Side-chain swaps in a minibinder against small redox-active disulfide protein 2

The target was small redox-active disulfide protein 2 from Flavobacteriales.

Target sequence: MKIIKVLGTGCPSCVSAEKAVVNIVDELNIEAKIVKVTDIEEIMIYDVMRTPAIVIDGKVVLAGKIPSKEDLLPFLVDNFANNACCSDENYESSCCSTDENQSCC

Starting binder sequence: SRMMWRRDLRYNRRMLRRLRGILAKNREIIAEMERRMREQGGMSGAERQAYRENVAFHALNQRLEQRVIREIARLERLLAQ

A model of the two together, with the target as the first chain:
């Protein structure tokens, strides 16, 4: 079961984001708990610079926009971290092309 | 107790540092929006709404900063007695 937190202080975009999350979870028929976080002290813990923000299983996946299905799908269907596998130092020979006895990053 | 006050003081000082980072970024975002408006000669309705929401979020974080500063001052007084 996924824990989805919607961080927002009650602005119009925050209301729309919550509705979008509910609709996406329902459409995908995913077992999830949706938690609305409105207290600014609790929101600050996630170090977000904009609201609304979406947190899935403790990870901020989106901030400052209303989520689409495409934005959330990788985090709702796949439990892997998104961007920790490869180096981001602008090298193209990364763990993503690892058939030649190269370990993942 | 004094141990609890020292723990709370450390927590609040860390929170203040993090919050000041957020406030600095909030200011940058707002300043960039204002710069774009000057270049474009105005705001669309959507841009105006986004601007208002960012200003409101910044103001809430400023209020939180003041509360944390007051709590730090309170804890420092308790530890000084």
């Amino acid at each position: 079961m996924k824990i989805i937190k919607v961080l927002g202080t009650g602005c119009p975009s925050c209301v729309s984001a919550e509705k979008a999350v509910v609709n996406i979870v329902d459409e995908l028929n995913i077992e999830a708990k949706i938690v609305k976080v409105t207290d600014i002290e609790e929101i600050m813990i996630y170090d977000v610079m904009r609201t609304p923000a979406i947190v899935i299983d403790g990870k901020v996946v989106l901030a400052g926009k209303i989520p689409s299905k495409e934005d959330l799908l990788p985090f709702l269907v796949d439990n892997f971290a998104n961007n920790a596998c490869c180096s981001d130092e602008n090298y193209e020979s990364s763990c993503c092309s690892t058939d030649e006895n190269q370990s993942c990053c | 107790s004094r141990m609890m006050w020292r723990r709370d003081l450390r927590y609040n000082r860390r929170m203040l540092r993090r919050l000041r980072g957020i406030l600095a970024k909030n200011r940058e975002i707002i300043a960039e929006m204002e710069r774009r408006m000057r270049e474009q000669g105005g705001m669309s309705g959507a841009e105006r709404q986004a601007y208002r929401e960012n200003v409101a979020f910044h103001a809430l974080n400023q209020r939180l900063e003041q509360r944390v500063i007051r709590e730090i001052a309170r804890l420092e007084r308790l530890l000084a007695q």

All structures, and every effect of a swap on binding, were computed rather than measured.

1. The double swap N54F/L60Q underperformed the starting design, which served as the first template, by a wide margin in silico. On the binder's second helix, Asn54 had only grazed target Arg50, while Leu60 had rested against target Thr9 and Ile40. The variant could not be placed reliably on the target. A polar glutamine may have been a poor partner for Ile40, or the phenylalanine ring may have been hard to accommodate, but the two effects could not be separated.

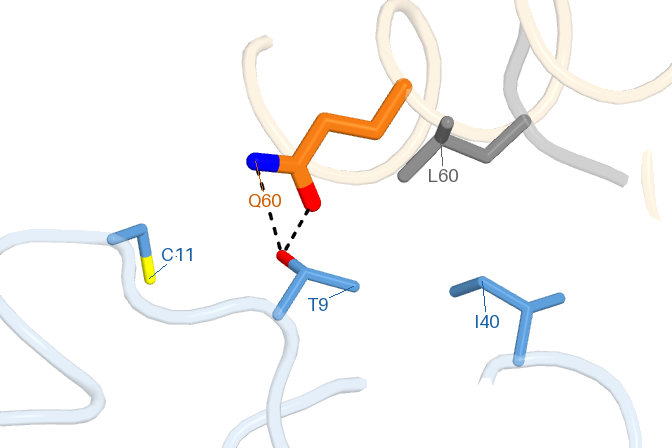
The L60Q swap beside target Thr9, Cys11 and Ile40, with the old side chain in gray, the new one in orange and target residues in blue. Dashes in these pictures mark polar contacts in a single prediction; the text counts only contacts that most of the models share.

2. K25V/N54R was strongly disfavored by the calculation. In the template, Lys25 on the first helix lay against target Met49, and Asn54 sat at the edge of target Arg50. No dependable model of the new complex emerged. An arginine at position 54 would bring like charges together, and valine has less reach than lysine, so either swap could have contributed.

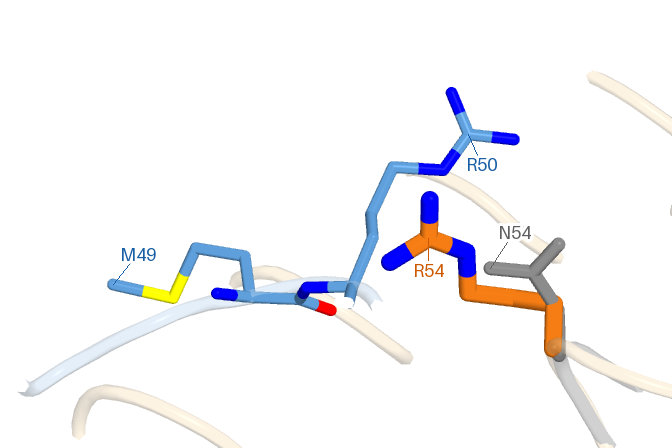
N54R near target Met49 and Arg50, with the variant superimposed on the template's pose.

3. I22M was predicted to weaken binding severely. Binder Ile22, on the first helix, had nestled among target Met44, Asp47 and Met49, whereas the methionine variant had no well-defined binding mode. Both side chains are hydrophobic, which suggested that shape mattered here and that a long, flexible chain fitted less well than a compact, branched one.

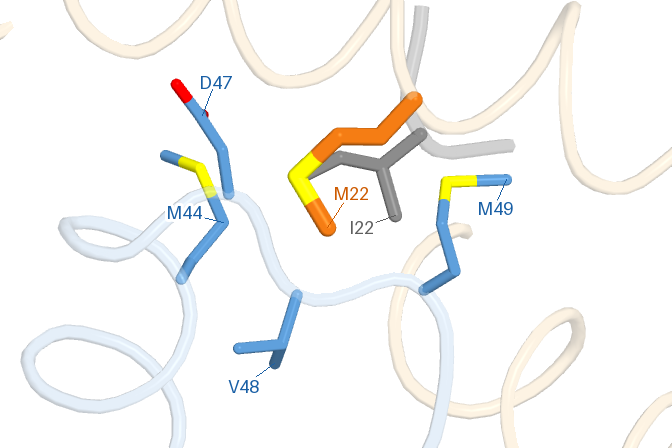
I22M among target Met44, Asp47, Val48 and Met49.

4. N54D came out far ahead in the prediction. Where the binder's asparagine had merely brushed target Arg50, aspartate formed a salt bridge with it, and binder Phe57 gained a contact with target Val48. Aspartate adds a negative charge with almost no change in size, so charge pairing was the likely source of the gain. That reading also fitted the poor showing of the variants carrying phenylalanine or arginine here. The N54D variant became the template.

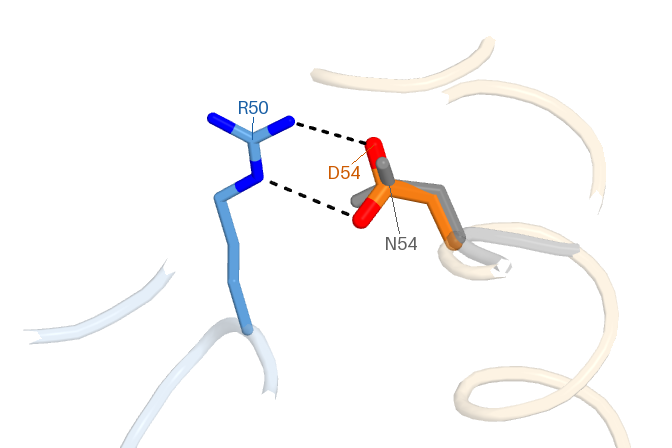
N54D and target Arg50, with the previous binder superimposed on the new pose.

5. R18T underperformed the new template in silico. Arg18, on the binder's first helix, had made a salt bridge with target Asp47 and a hydrogen bond to the backbone of target Ile45. Threonine made neither and instead touched target Met44. A short, uncharged side chain apparently could not compensate for the polar interactions that arginine's length and charge had allowed.

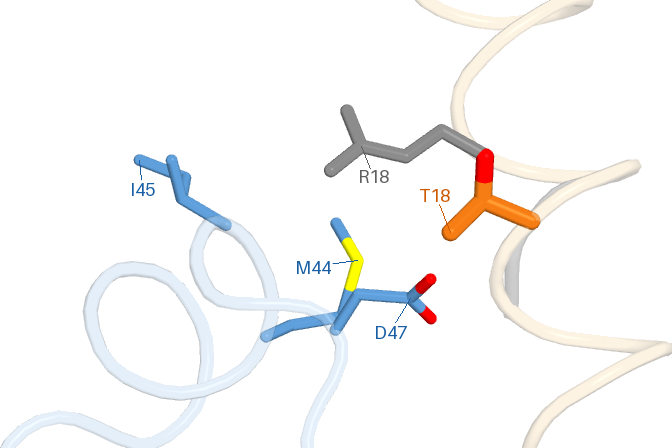
R18T with target Met44, Ile45 and Asp47.

6. I22V left predicted binding essentially unchanged. Valine, one carbon smaller than isoleucine, stayed against target Met44 and Asp47 but no longer reached Met49, while binder Leu19 settled onto Met44. Unlike methionine, valine keeps the branch close to the backbone, which may explain why it was tolerated. The template retained Ile22.

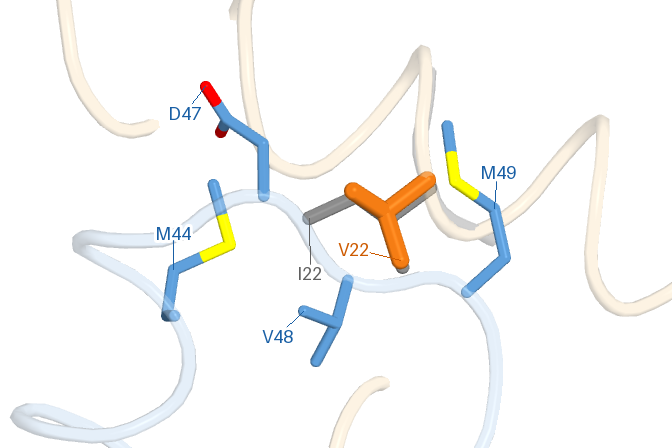
I22V beside target Met44, Asp47, Val48 and Met49.

7. K25R/L64M came out behind in the prediction. Binder Arg25 leaned on target Met49 as lysine had. On the second helix, Met64 preserved leucine's contacts with target Ile40 and Glu41 but not the one with Met44. Elsewhere in the binder, Leu19 gained contact with target Met44, while Ile22 parted from target Asp47 and Leu60 from target Ile40. Looser packing was a plausible cause, although it could not be assigned to either swap alone.

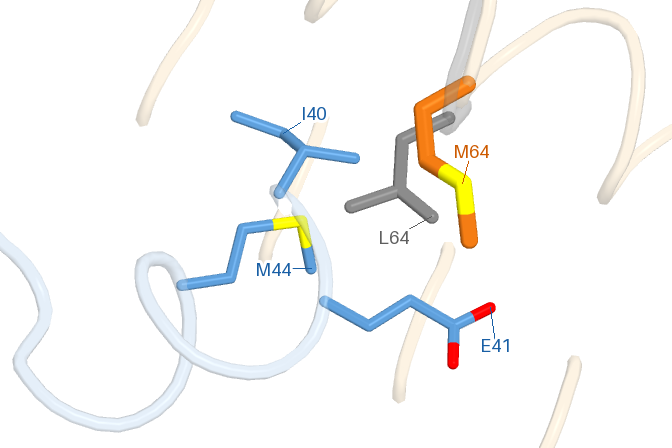
L64M with target Ile40, Glu41 and Met44.

8. The calculation disfavored L60V. The binder's leucine had spanned target Thr9 and Ile40, but valine reached only Ile40, and binder Leu64, a turn along the helix, lost touch with target Met44. Valine was probably too short for this site, and its lower preference for helices may have added to the cost.

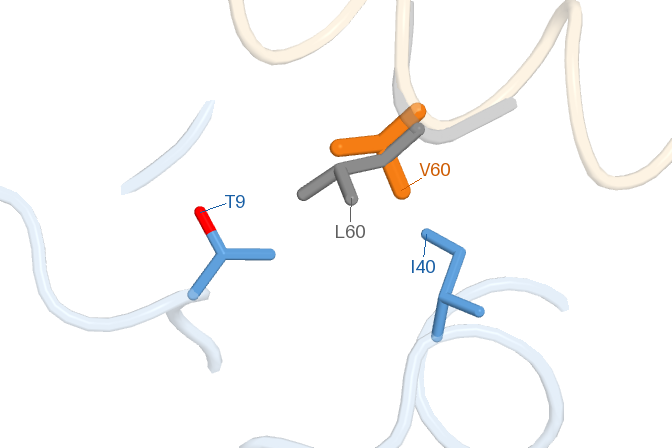
L60V next to target Thr9 and Ile40.

9. E53K/F57N was predicted to weaken binding greatly. Glu53, on the binder's second helix, had lain against target Cys11 and Ser13, hydrogen bonding to both the backbone and the side chain of the serine. Binder Phe57 had occupied a pocket lined by target Ile40, Ile43, Val48, Met49, Arg50 and Thr51. The variant yielded no trustworthy complex. Lysine cannot accept hydrogen bonds as glutamate does, and asparagine cannot fill the space of an aromatic ring, so both swaps were plausible liabilities.

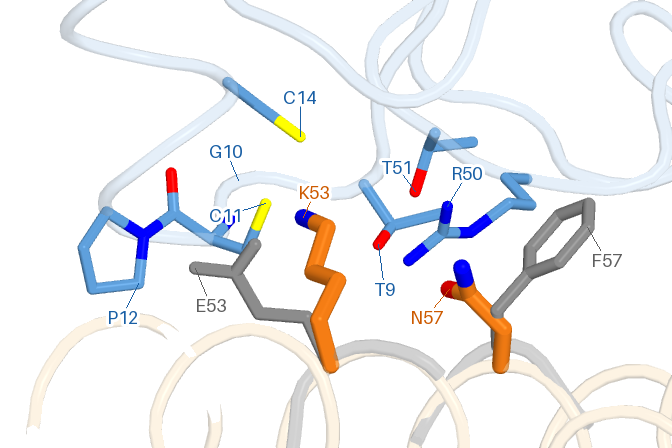
E53K/F57N superimposed on the template's pose, with target residues including Thr9, Cys11, Pro12, Arg50 and Thr51.

10. E53N underperformed in silico. Asparagine still touched target Cys11 and bonded to the side chain of Ser13, but the bond to that serine's backbone was gone. A new hydrogen bond from binder Arg18 to the backbone of target Met44 did not make up the difference. Glutamate's greater length and negative charge probably made it the better partner for the backbone amide.

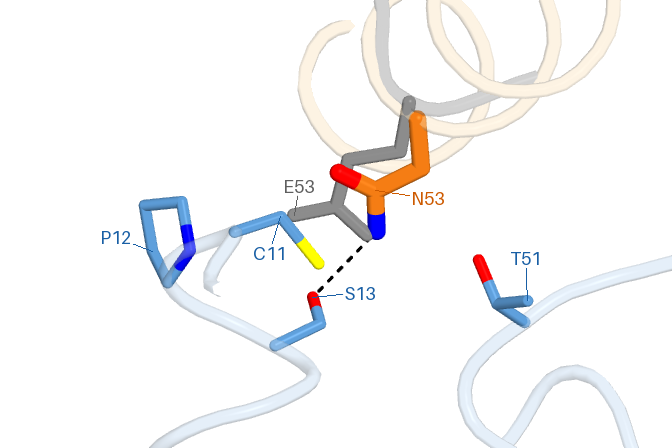
E53N near target Cys11, Pro12, Ser13 and Thr51.

11. E53Y fell far behind the template in the prediction. Its placement on the target was too uncertain for new contacts to be described. A bulky, neutral ring presumably could not reproduce glutamate's hydrogen bonds to target Ser13. The milder loss with asparagine, which had kept part of that bonding, agreed with this interpretation.

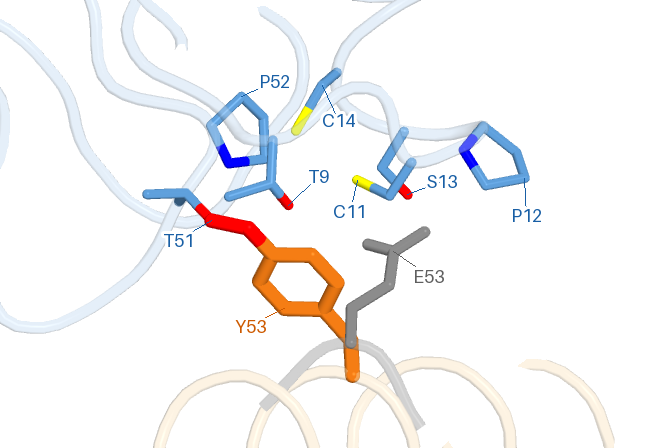
E53Y with target residues including Cys11, Pro12, Ser13 and Cys14.

12. F57E was heavily disfavored by the calculation. The swap removed the binder ring that had sat among target Ile40, Ile43, Val48, Met49, Arg50 and Thr51, and no reliable bound arrangement was found. Burying a carboxylate in largely nonpolar surroundings is costly, and the nearby positive charge of Arg50 seemingly offered too little in return.

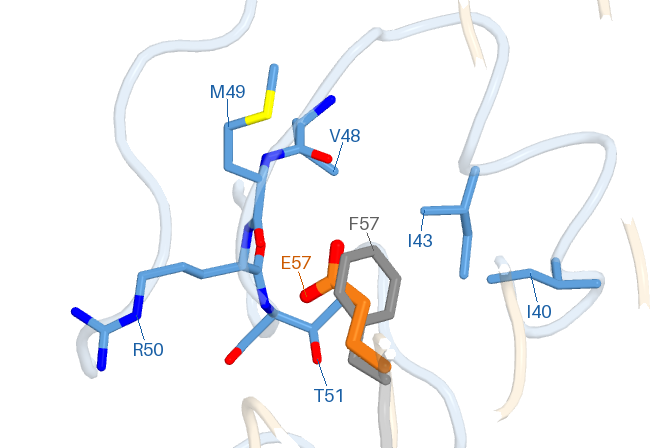
F57E superimposed on the template's pose, among target Ile40, Ile43, Val48, Met49, Arg50 and Thr51.

13. N26Q was predicted to strengthen binding. Asn26, on the binder's first helix, had formed a hydrogen bond with the backbone of target Met49. Glutamine preserved that bond and also pressed against the methionine. Its extra methylene group probably added contact surface while leaving the amide able to do the same job. This variant, carrying N26Q/N54D, became the template.

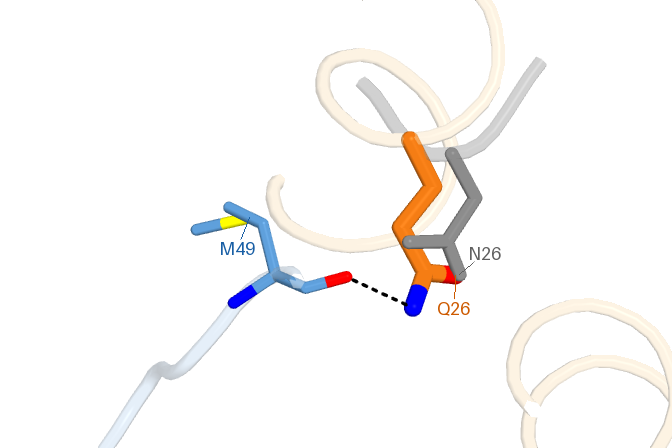
N26Q beside target Met49.

14. L60Y came out behind the updated template in the prediction. Tyrosine met target Thr9 and Ile40 just as leucine had, and binder Phe57 picked up a contact with Thr9, so the contacts did not explain the loss. Taken with the valine result, it suggested that a medium-sized aliphatic side chain suited this position.

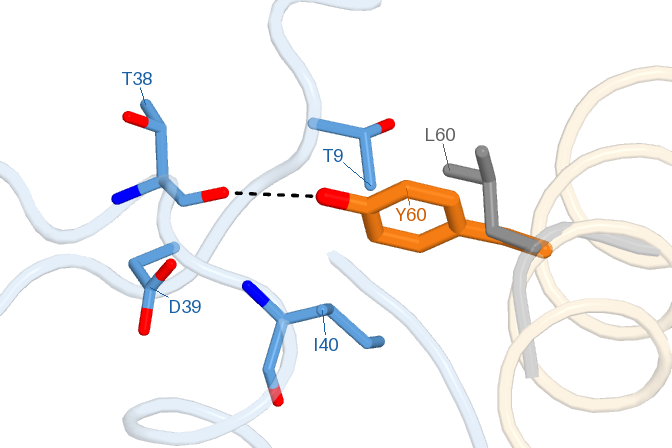
L60Y with target Thr9, Thr38, Asp39 and Ile40.

15. K25L/F57W markedly underperformed in silico. Binder Leu25 maintained the contact with target Met49. Trp57 kept much of phenylalanine's surroundings, added target Thr9 and Met44, and hydrogen bonded to the backbone of Val48, but it no longer fitted closely against Val48 or Met49. Binder Met15 also lost its contact with target Met44. The larger ring may have disturbed the fit, although the leucine could not be excluded as a cause.

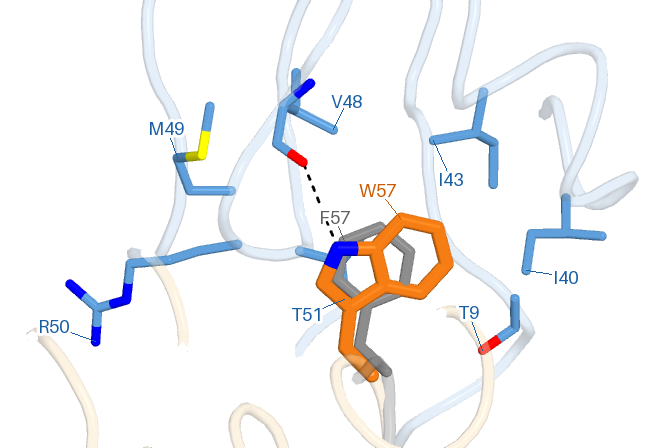
F57W among target Thr9, Ile40, Ile43, Val48, Met49, Arg50 and Thr51.

16. G21R/R48E came out about level with the template in the prediction. Neither binder position, 21 on the first helix or 48 on the second, engaged the target consistently before or after the swaps, which probably accounted for the lack of effect. Binder Gln49 gained a hydrogen bond to target Ser13, while binder Arg18 lost its bond to the backbone of target Ile45. The swaps were not carried forward.

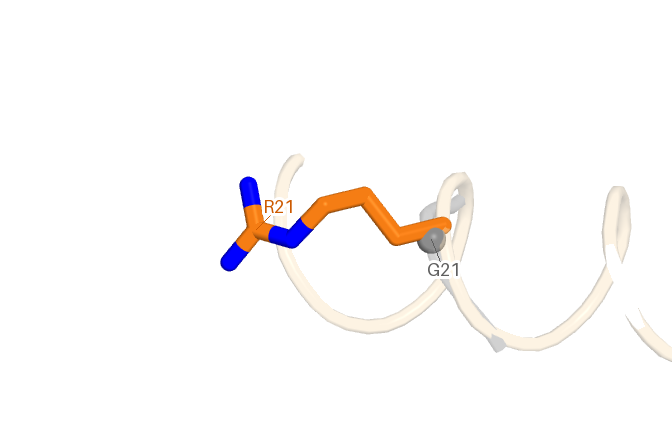
G21R, with no target residue near enough to be drawn.

17. L19I/I22V outperformed the template in silico. On the binder's first helix, Leu19 had only skimmed target Met44, whereas Ile19 sat against it, and Val22 retained isoleucine's contacts with target Met44, Asp47 and Met49. Binder Tyr11 also gained a hydrogen bond to target Glu41, and binder Asn61 a contact with target Met44. Because I22V alone had been neutral on an earlier template, the gain probably came from Ile19 or from the pair together, through closer packing around Met44. Both swaps were kept.

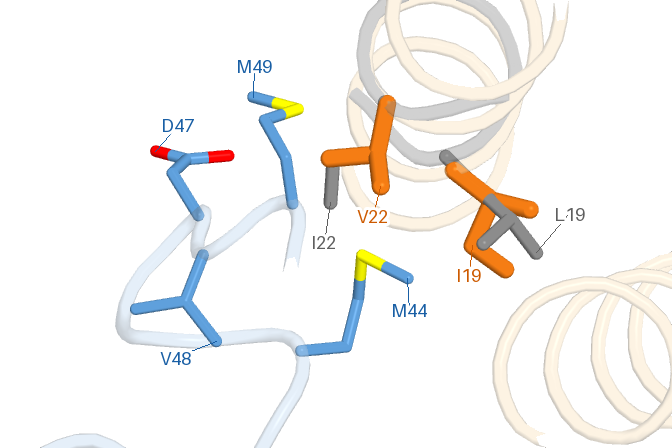
L19I/I22V beside target Met44, Asp47, Val48 and Met49.

The best design overall carried L19I/I22V/N26Q/N54D. It came out far ahead of the starting design in the prediction, and its interface was modelled with confidence.

Final binder sequence: SRMMWRRDLRYNRRMLRRIRGVLAKQREIIAEMERRMREQGGMSGAERQAYREDVAFHALNQRLEQRVIREIARLERLLAQ

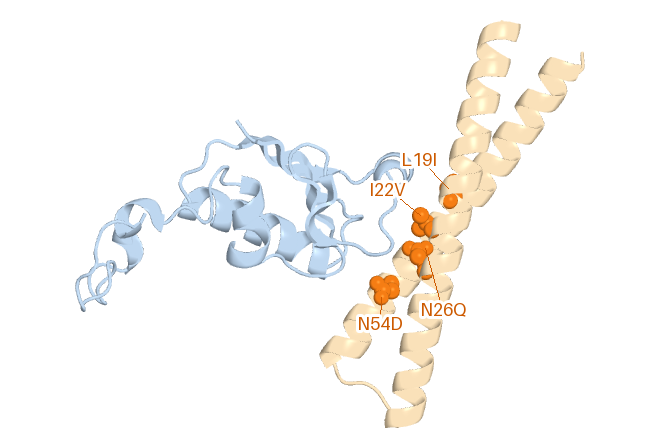
The whole final complex, with the target in pale blue, the binder in pale orange and the side chains that differ from the start as orange spheres.

The predictions favored a binder that covered the target's nonpolar surface around Ile40, Met44 and Met49 with closely fitting side chains. On the binder's second helix, this meant phenylalanine at position 57, flanked by leucines at 60 and 64. On the first helix, it meant compact, branched residues, with isoleucine at 19 and valine at 22 the preferred pair, supported by Met15.

Around that core, the calculations favored well-matched polar groups on the binder. Aspartate at 54, opposite target Arg50, gave the largest predicted gain. Glutamate at 53 suited target Ser13, glutamine at 26 suited target Met49 and its backbone, and arginine at 18 suited target Asp47 and the Ile45 backbone. Binder Tyr11 and Arg67 engaged target Glu41 in the final model, although neither was varied.

The predictions argued against a negative charge at binder position 57, methionine at 22, threonine at 18, asparagine or tyrosine at 53, and valine or tyrosine at 60. Variants with phenylalanine or arginine at 54, tryptophan or asparagine at 57, or methionine at 64 were also disfavored, though each carried a second swap. Added bulk was no reliable route to stronger predicted binding, as the favored swaps all adjusted charge, reach or branching with little change in size.